# Fitting a helical minibinder to a charged and greasy antitoxin surface

The site on this target mixed two kinds of chemistry. Leucines, a methionine and a tryptophan offered nonpolar surface, but they lay among arginines, histidines and acidic side chains. A binder had to cover the greasy patches without stranding the neighbouring charges away from water or a partner.

The target was an Antitoxin Xre/MbcA/ParS-like toxin-binding domain-containing protein from Mycobacteriales: MRDKGGRVAADDPLSAHRMKLLGEAFTQTQLAKLVGVSPSQTSRWTSGEERPSPSAAPALIDLEHVYARARLVWGSETARIWMESSNAFLAGARPLDVLRTEGPGRVLEALDAEMWGGAA

The starting design was a three-helix minibinder of 78 residues: SEMEKLMELAYELDELYYELDDLSFEEDKEEFKKKLEEIIERFEKVKKEVEKVQKASGGPKKIIQIDFIEEIIESLKQ

Backbone model:
């Protein structure tokens, strides 16, 4: 959950960093669909002409975190496919859907199961 | 073991990401800059530690994608 009793700062310079990393794996159309906006808006976010809206920014923050963690061990394509695919640890849900509805916690646990698998 | 060390380093990267997430809510520009610089230094330290562990494990095997850590660091400095 990204709501800590306040909103993402209006001049958040990390938004450019975030859009650059996500652009490795997701097209502007895919990002737009994920956050419920137009591809024109995500293109402007990526170019720096516009910052993500306050309603979209928390979803992008969570998306970046999970993507970055997956990217530590996989290439961008594999990370994206994993995030888009039905996952047994998540009872058949897709990580992207769990991320949107619950935040990153359970998705990071699913990543640990994949990455270290039974290391105990 | 090398695996346990790499797991610890990956969890440190998670901690750095939690701190980056919190930094998006920081409205004090001087505190933002100070915290960001500290986070970048910690990313660089983690990168070097991963490099040492992966090279020491008997070859050029690559469990953690060091190139992606470099990309994060470069992007944060922009």
């Amino acid at each position: 959950m990204r709501d800590k009793g306040g909103r993402v700062a209006a001049d958040d310079p990390l938004s450019a960093h975030r859009m650059k990393l996500l652009g490795e794996a997701f097209t502007q159309t895919q990002l737009a669909k994920l956050v419920g906006v137009s591809p024109s808006q995500t293109s402007r976010w990526t170019s720096g002409e516009e910052r993500p809206s306050p309603s979209a920014a928390p979803a992008l923050i969570d998306l970046e975190h999970v993507y970055a963690r997956a990217r530590l061990v996989w290439g961008s394509e594999t990370a994206r496919i994993w995030m888009e695919s039905s996952n047994a640890f998540l009872a058949g849900a897709r990580p992207l859907d769990v991320l949107r509805t619950e935040g990153p916690g359970r998705v990071l646990e699913a990543l640990d199961a994949e990455m270290w698998g039974g290391a105990a | 073991s090398e695996m346990e060390k790499l797991m610890e380093l990956a969890y440190e990267l998670d901690e750095l990401y939690y701190e980056l997430d919190d930094l998006s809510f920081e409205e004090d520009k001087e505190e933002f800059k100070k915290k960001l610089e500290e986070i970048i230094e910690r990313f660089e330290k983690v990168k070097k530690e991963v490099e040492k562990v992966q090279k020491a494990s008997g070859g050029p095997k690559k469990i953690i994608q060091i190139d992606f850590i470099e990309e994060i660091i470069e992007s944060l400095k922009q």

All structures and changes in binding were computed, and none was checked by experiment. Each trial made substitutions in the template, meaning the best design so far, and was compared with it.

## Helix 3 and the contacts near the target's N-terminus

The first trial, E71K/L76A, weakened the modelled interaction. On helix 3, binder Glu71 had touched target Leu21 while lying close to the like charge of Glu24. Lysine turned that repulsion into a salt bridge but gave up Leu21, and Ala76 hardly reached target His17, against which Leu76 had rested. The lost packing may have outweighed the new charge pair.

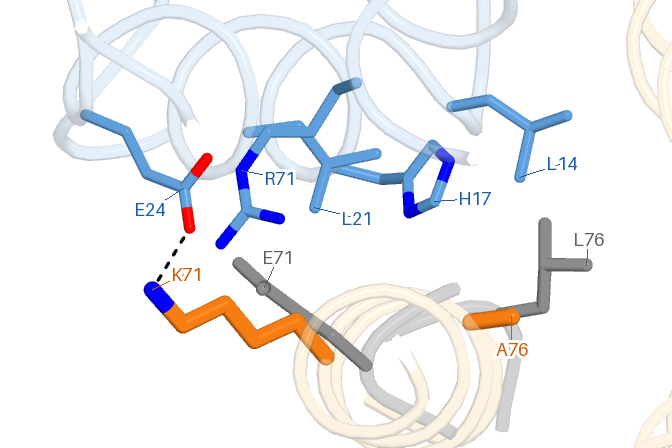
E71K/L76A near target His17, Leu21 and Glu24, with old side chains in gray, new ones in orange and target residues in blue. The close-ups each come from a single predicted structure, whose polar contacts are dashed; only those that persist from model to model count as bonds in the text.

With F25Y/S75G, the modelled interaction became stronger. At the end of binder helix 1, Phe25 had lain against target Arg2, Gly6, Arg7 and Val8. Tyrosine kept the last two, reached Lys4 and Ala9, and made a hydrogen bond to Arg7 involving the backbone. Gly75 gave up the serine's hydrogen bond to target His17. The tyrosine seemed the likelier source of the gain, though neither substitution was tested alone. Both entered the template.

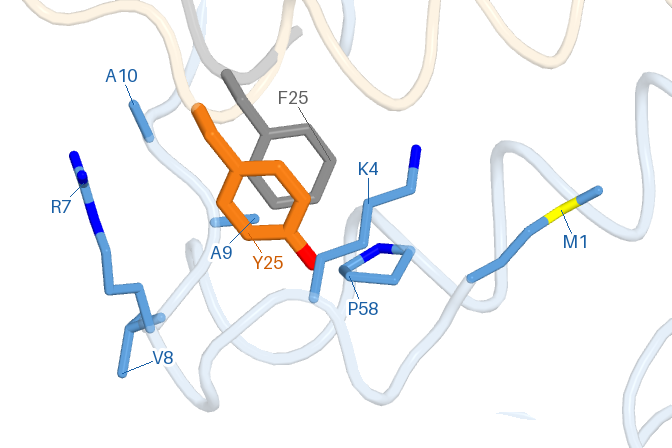
F25Y beside target Lys4, Arg7, Val8 and Ala9.

L36Y made the modelled interaction much weaker. Leu36, on binder helix 2, had touched target Leu14, a natural aliphatic pairing. Tyrosine found no stable contact and the binder shifted, suggesting that the larger, more polar ring did not fit there.

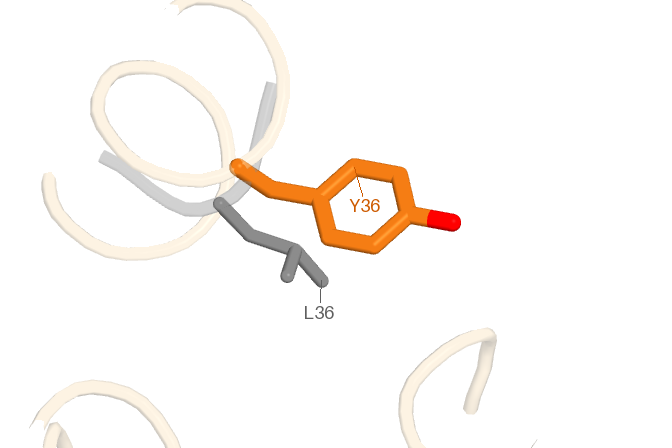
L36Y with the old binder laid onto the new pose and no target residue close enough to draw.

The modelled interaction also weakened with S24F/F68L. Binder Ser24 had shared a backbone hydrogen bond with target Ala10, whereas phenylalanine lay against Asp12 and Ile61. On helix 3, Phe68 had spanned target Leu21, Tyr67, Ala68 and Arg71, but leucine reached only Leu21 and Glu64. Either the lost hydrogen bond or the smaller footprint could have been responsible.

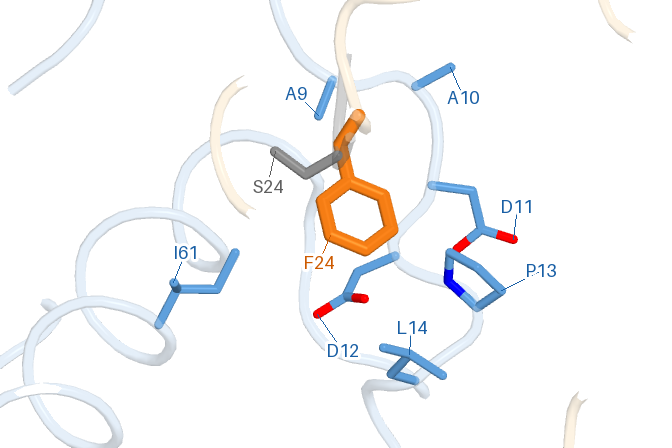
S24F near target Ala10, Asp12 and Ile61.

D22S/Y25T gave a weaker modelled interaction. Ser22 lost the salt bridge that binder Asp22 had made with target Lys4, and Thr25 only grazed Arg7. Both side chains were probably too short to hold this stretch of the target.

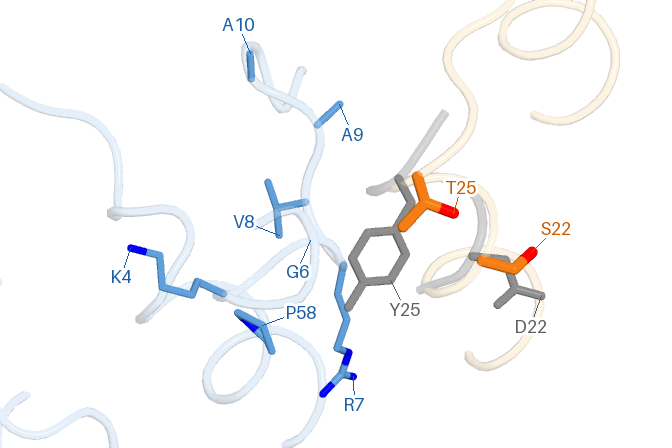
D22S/Y25T facing target Lys4, Arg7, Val8 and Ala9.

After E26L, the modelled interaction was weaker. Glu26, in the loop following binder helix 1, had only brushed target Ala10, and leucine made no lasting contact. The binder moved and lost distant packing on target His65, Arg69 and Trp116, which the local contacts did not explain.

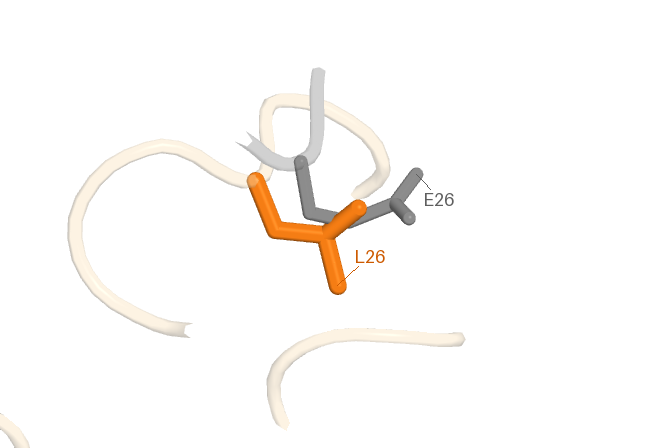
E26L with the old binder laid onto the new pose and no target residue within drawing range.

## The middle of helix 1 and the target helix around His65

Y18D/I69E weakened the modelled interaction. Binder Tyr18 had rested on target His65, while Ile69 on helix 3 had just skimmed Leu72. Neither acid kept a contact, and the pose changed. Carboxylates are costly to take out of water and probably made poor replacements for these packing surfaces.

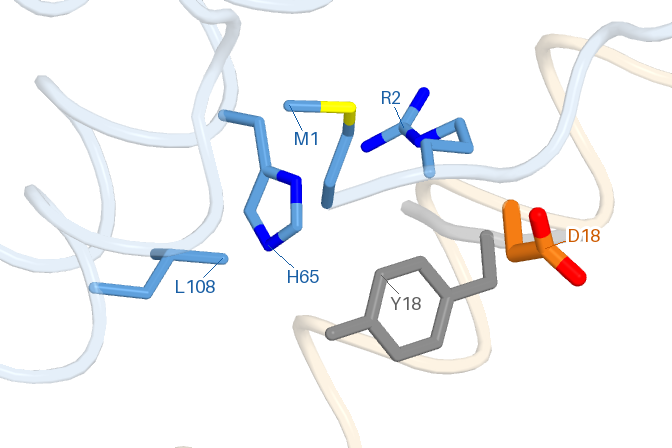
Y18D near target His65 and Leu108.

Y17F/Y18F left the modelled interaction essentially unchanged, and the template was retained. Binder Tyr17 had hydrogen-bonded to target Glu64 and touched His65 and Ala68. Phenylalanine lost Glu64, kept the other two and added Leu72, while Phe18 stayed on His65. The rings appeared to matter more than their hydroxyls.

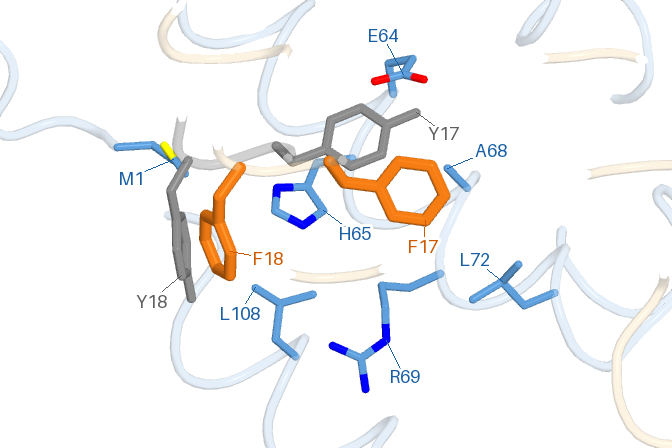
Y17F/Y18F alongside target Glu64, His65, Ala68 and Leu72.

The modelled interaction weakened sharply with Y18L/F68E. Binder Leu18 no longer held target His65, Glu68 lost the entire patch that phenylalanine had covered, and the binder shifted. Two aromatic contacts had gone together, so their separate costs remained unknown.

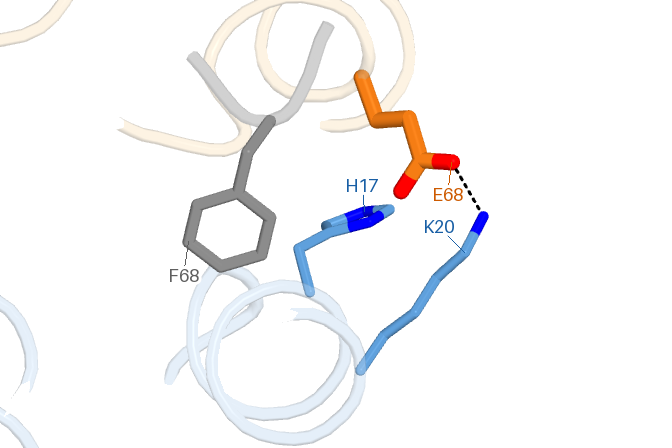
F68E near target His17 and Lys20, with the old binder laid onto the new pose.

D21Q produced a far weaker modelled interaction. Binder Asp21 had sat close to target Asp62, so a neutral amide might have been expected to relieve repulsion. Instead, glutamine made no stable contact, and the displaced binder lost packing on target His65, Tyr67 and Arg69. The aspartate's contacts in this template did not reveal why it mattered so much.

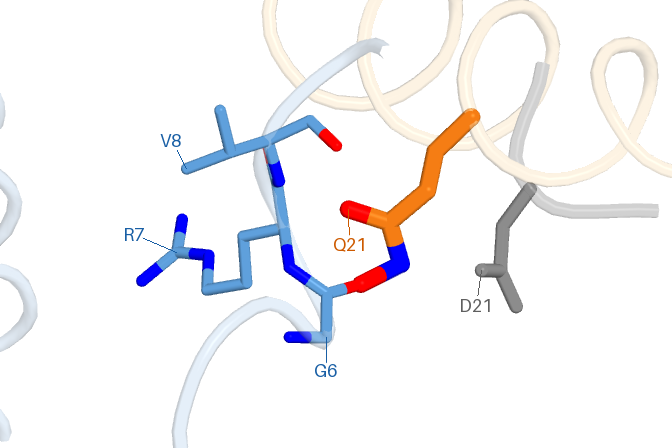
D21Q near target Gly6, Arg7 and Val8, with the old binder laid onto the new pose.

## The Arg69–Trp116 patch and the Pro13 edge

For A10P/K62F, the modelled interaction came out weaker. Binder Ala10 had nestled against target Arg69 and Trp116, and proline added Leu72 and Met115. In a binder loop, Phe62 reached Met115 where lysine had made no firm contact. However, binder Met3 lost Trp116. Proline lacks the backbone NH that a helix needs, so strain may have offset the extra packing.

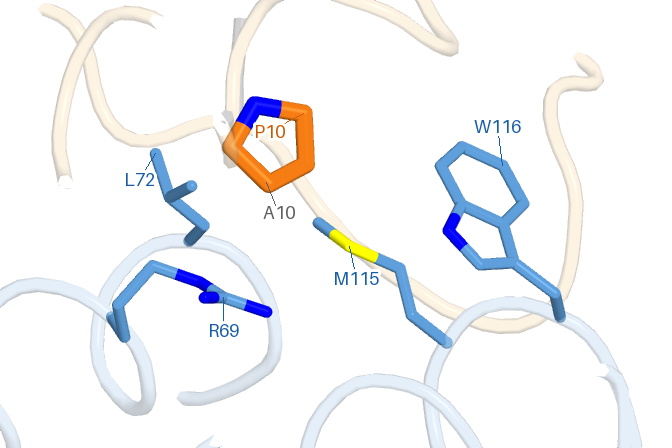
A10P among target Arg69, Leu72, Met115 and Trp116.

A10L weakened the modelled interaction greatly. Leucine kept the alanine's partners and added target Leu72, but the pose shifted: binder Asp14 and Tyr17 lost their packing on His65, and Asp14 also on Arg69. The extra bulk probably pushed helix 1 out of its seat.

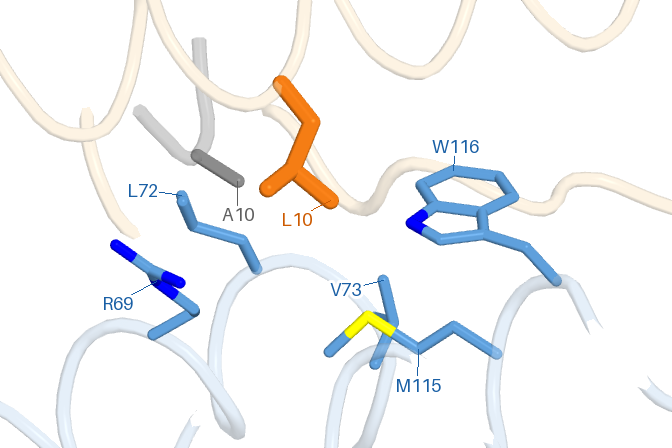
A10L against target Arg69, Leu72 and Trp116.

F32H strengthened the modelled interaction and was carried into the template. On binder helix 2, histidine lay against target Pro13 just as phenylalanine had, and elsewhere binder Phe68 gained a contact with Glu24. A smaller, more polar ring may have suited this edge, but the contacts offered no clear explanation.

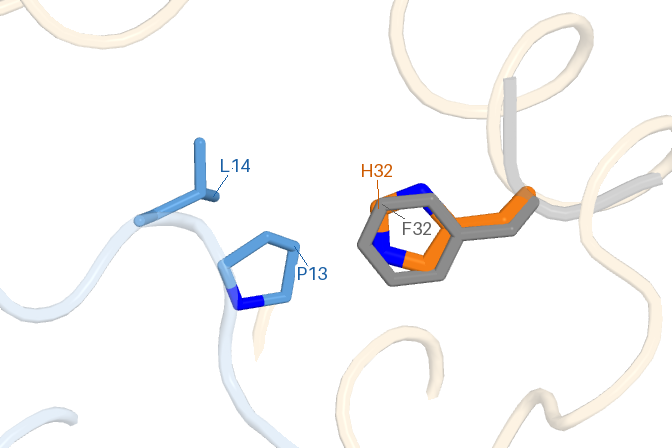
F32H beside target Pro13 and Leu14.

D14F left the modelled interaction far weaker. Binder Asp14, on helix 1, had formed a salt bridge with target Arg69 and a hydrogen bond with His65. Phenylalanine merely lay against Arg69, and the binder moved, taking its Leu6 off target Trp116. The ring apparently gained too little to repay the lost polar bonds.

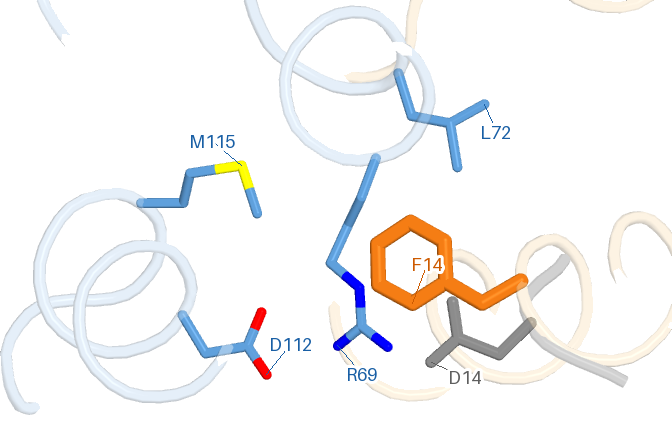
D14F near target Arg69, Leu72, Asp112 and Met115, with the old binder laid onto the new pose.

D14F/I63M made the modelled interaction stronger, and the pair joined the template. This time binder Phe14 covered target Arg69, Leu72, Met115 and Trp116. In the loop before helix 3, Met63 reached Trp116, where isoleucine had had no steady partner, and binder Tyr11 also packed against that tryptophan and hydrogen-bonded to it. Since D14F alone had been harmful, methionine made the difference in this background, perhaps by supporting a new arrangement around Trp116. I63M was not tested by itself.

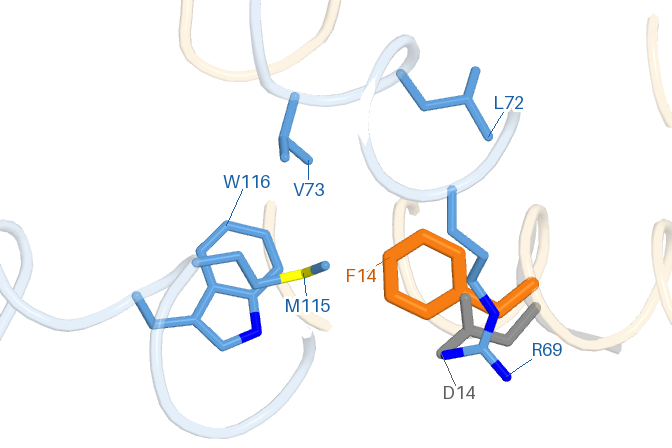
D14F, made together with I63M, near target Arg69, Leu72, Met115 and Trp116, with the old binder laid onto the new pose.

With F14K, the modelled interaction stayed about the same, so the template kept phenylalanine. Binder Lys14 gave up target Leu72, Met115 and Trp116 and lay against the like-charged Arg69, but it formed a salt bridge with Asp112. Binder Tyr11 lost its own hold on Asp112. The charge pair seemed to compensate roughly for the missing ring.

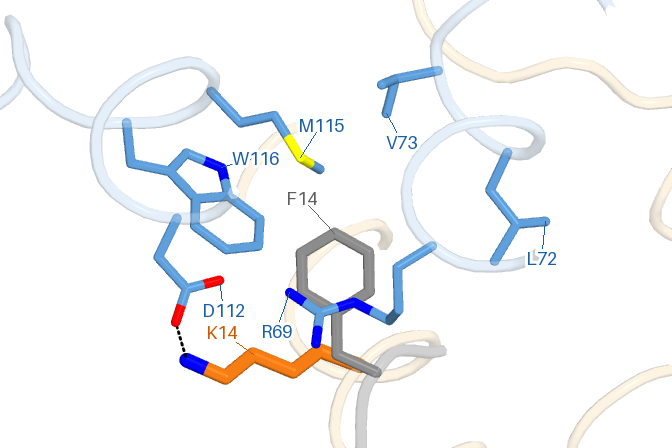
F14K near target Arg69, Asp112, Met115 and Trp116.

## The interface as a whole

The best design carried D14F/F25Y/F32H/I63M/S75G. Its modelled interaction was far stronger than that of the starting design, and its interface was predicted with confidence.

Its sequence was: SEMEKLMELAYELFELYYELDDLSYEEDKEEHKKKLEEIIERFEKVKKEVEKVQKASGGPKKMIQIDFIEEIIEGLKQ

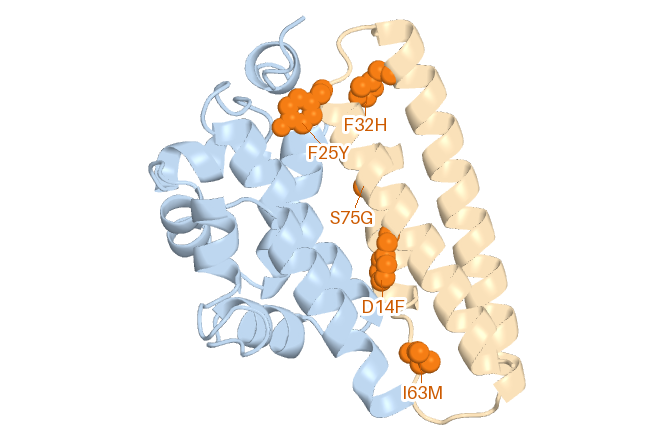
The final complex, with the target in pale blue, the binder in pale orange and side chains that differ from the start as orange spheres.

The predictions favoured aromatic rings at binder positions 17 and 18 over target His65, at 25 along Val8 and Ala9, and at 68 across Leu21, Tyr67 and Arg71, although the evidence came from paired substitutions. They also favoured a small alanine at position 10 against Trp116, histidine at 32 beside Pro13, leucine at 36 and glutamate at 26. Aspartate was preferred at 21, where it ended up bonding to target Arg18 and His65.

Position 14 depended on its neighbours. Aspartate was much preferred to phenylalanine alongside Ile63, while either phenylalanine or lysine served alongside Met63. The changes to avoid, as modelled, were added bulk at 10 or 36, proline in helix 1, glutamine at 21, and small or acidic replacements for the rings at 18, 25 and 68.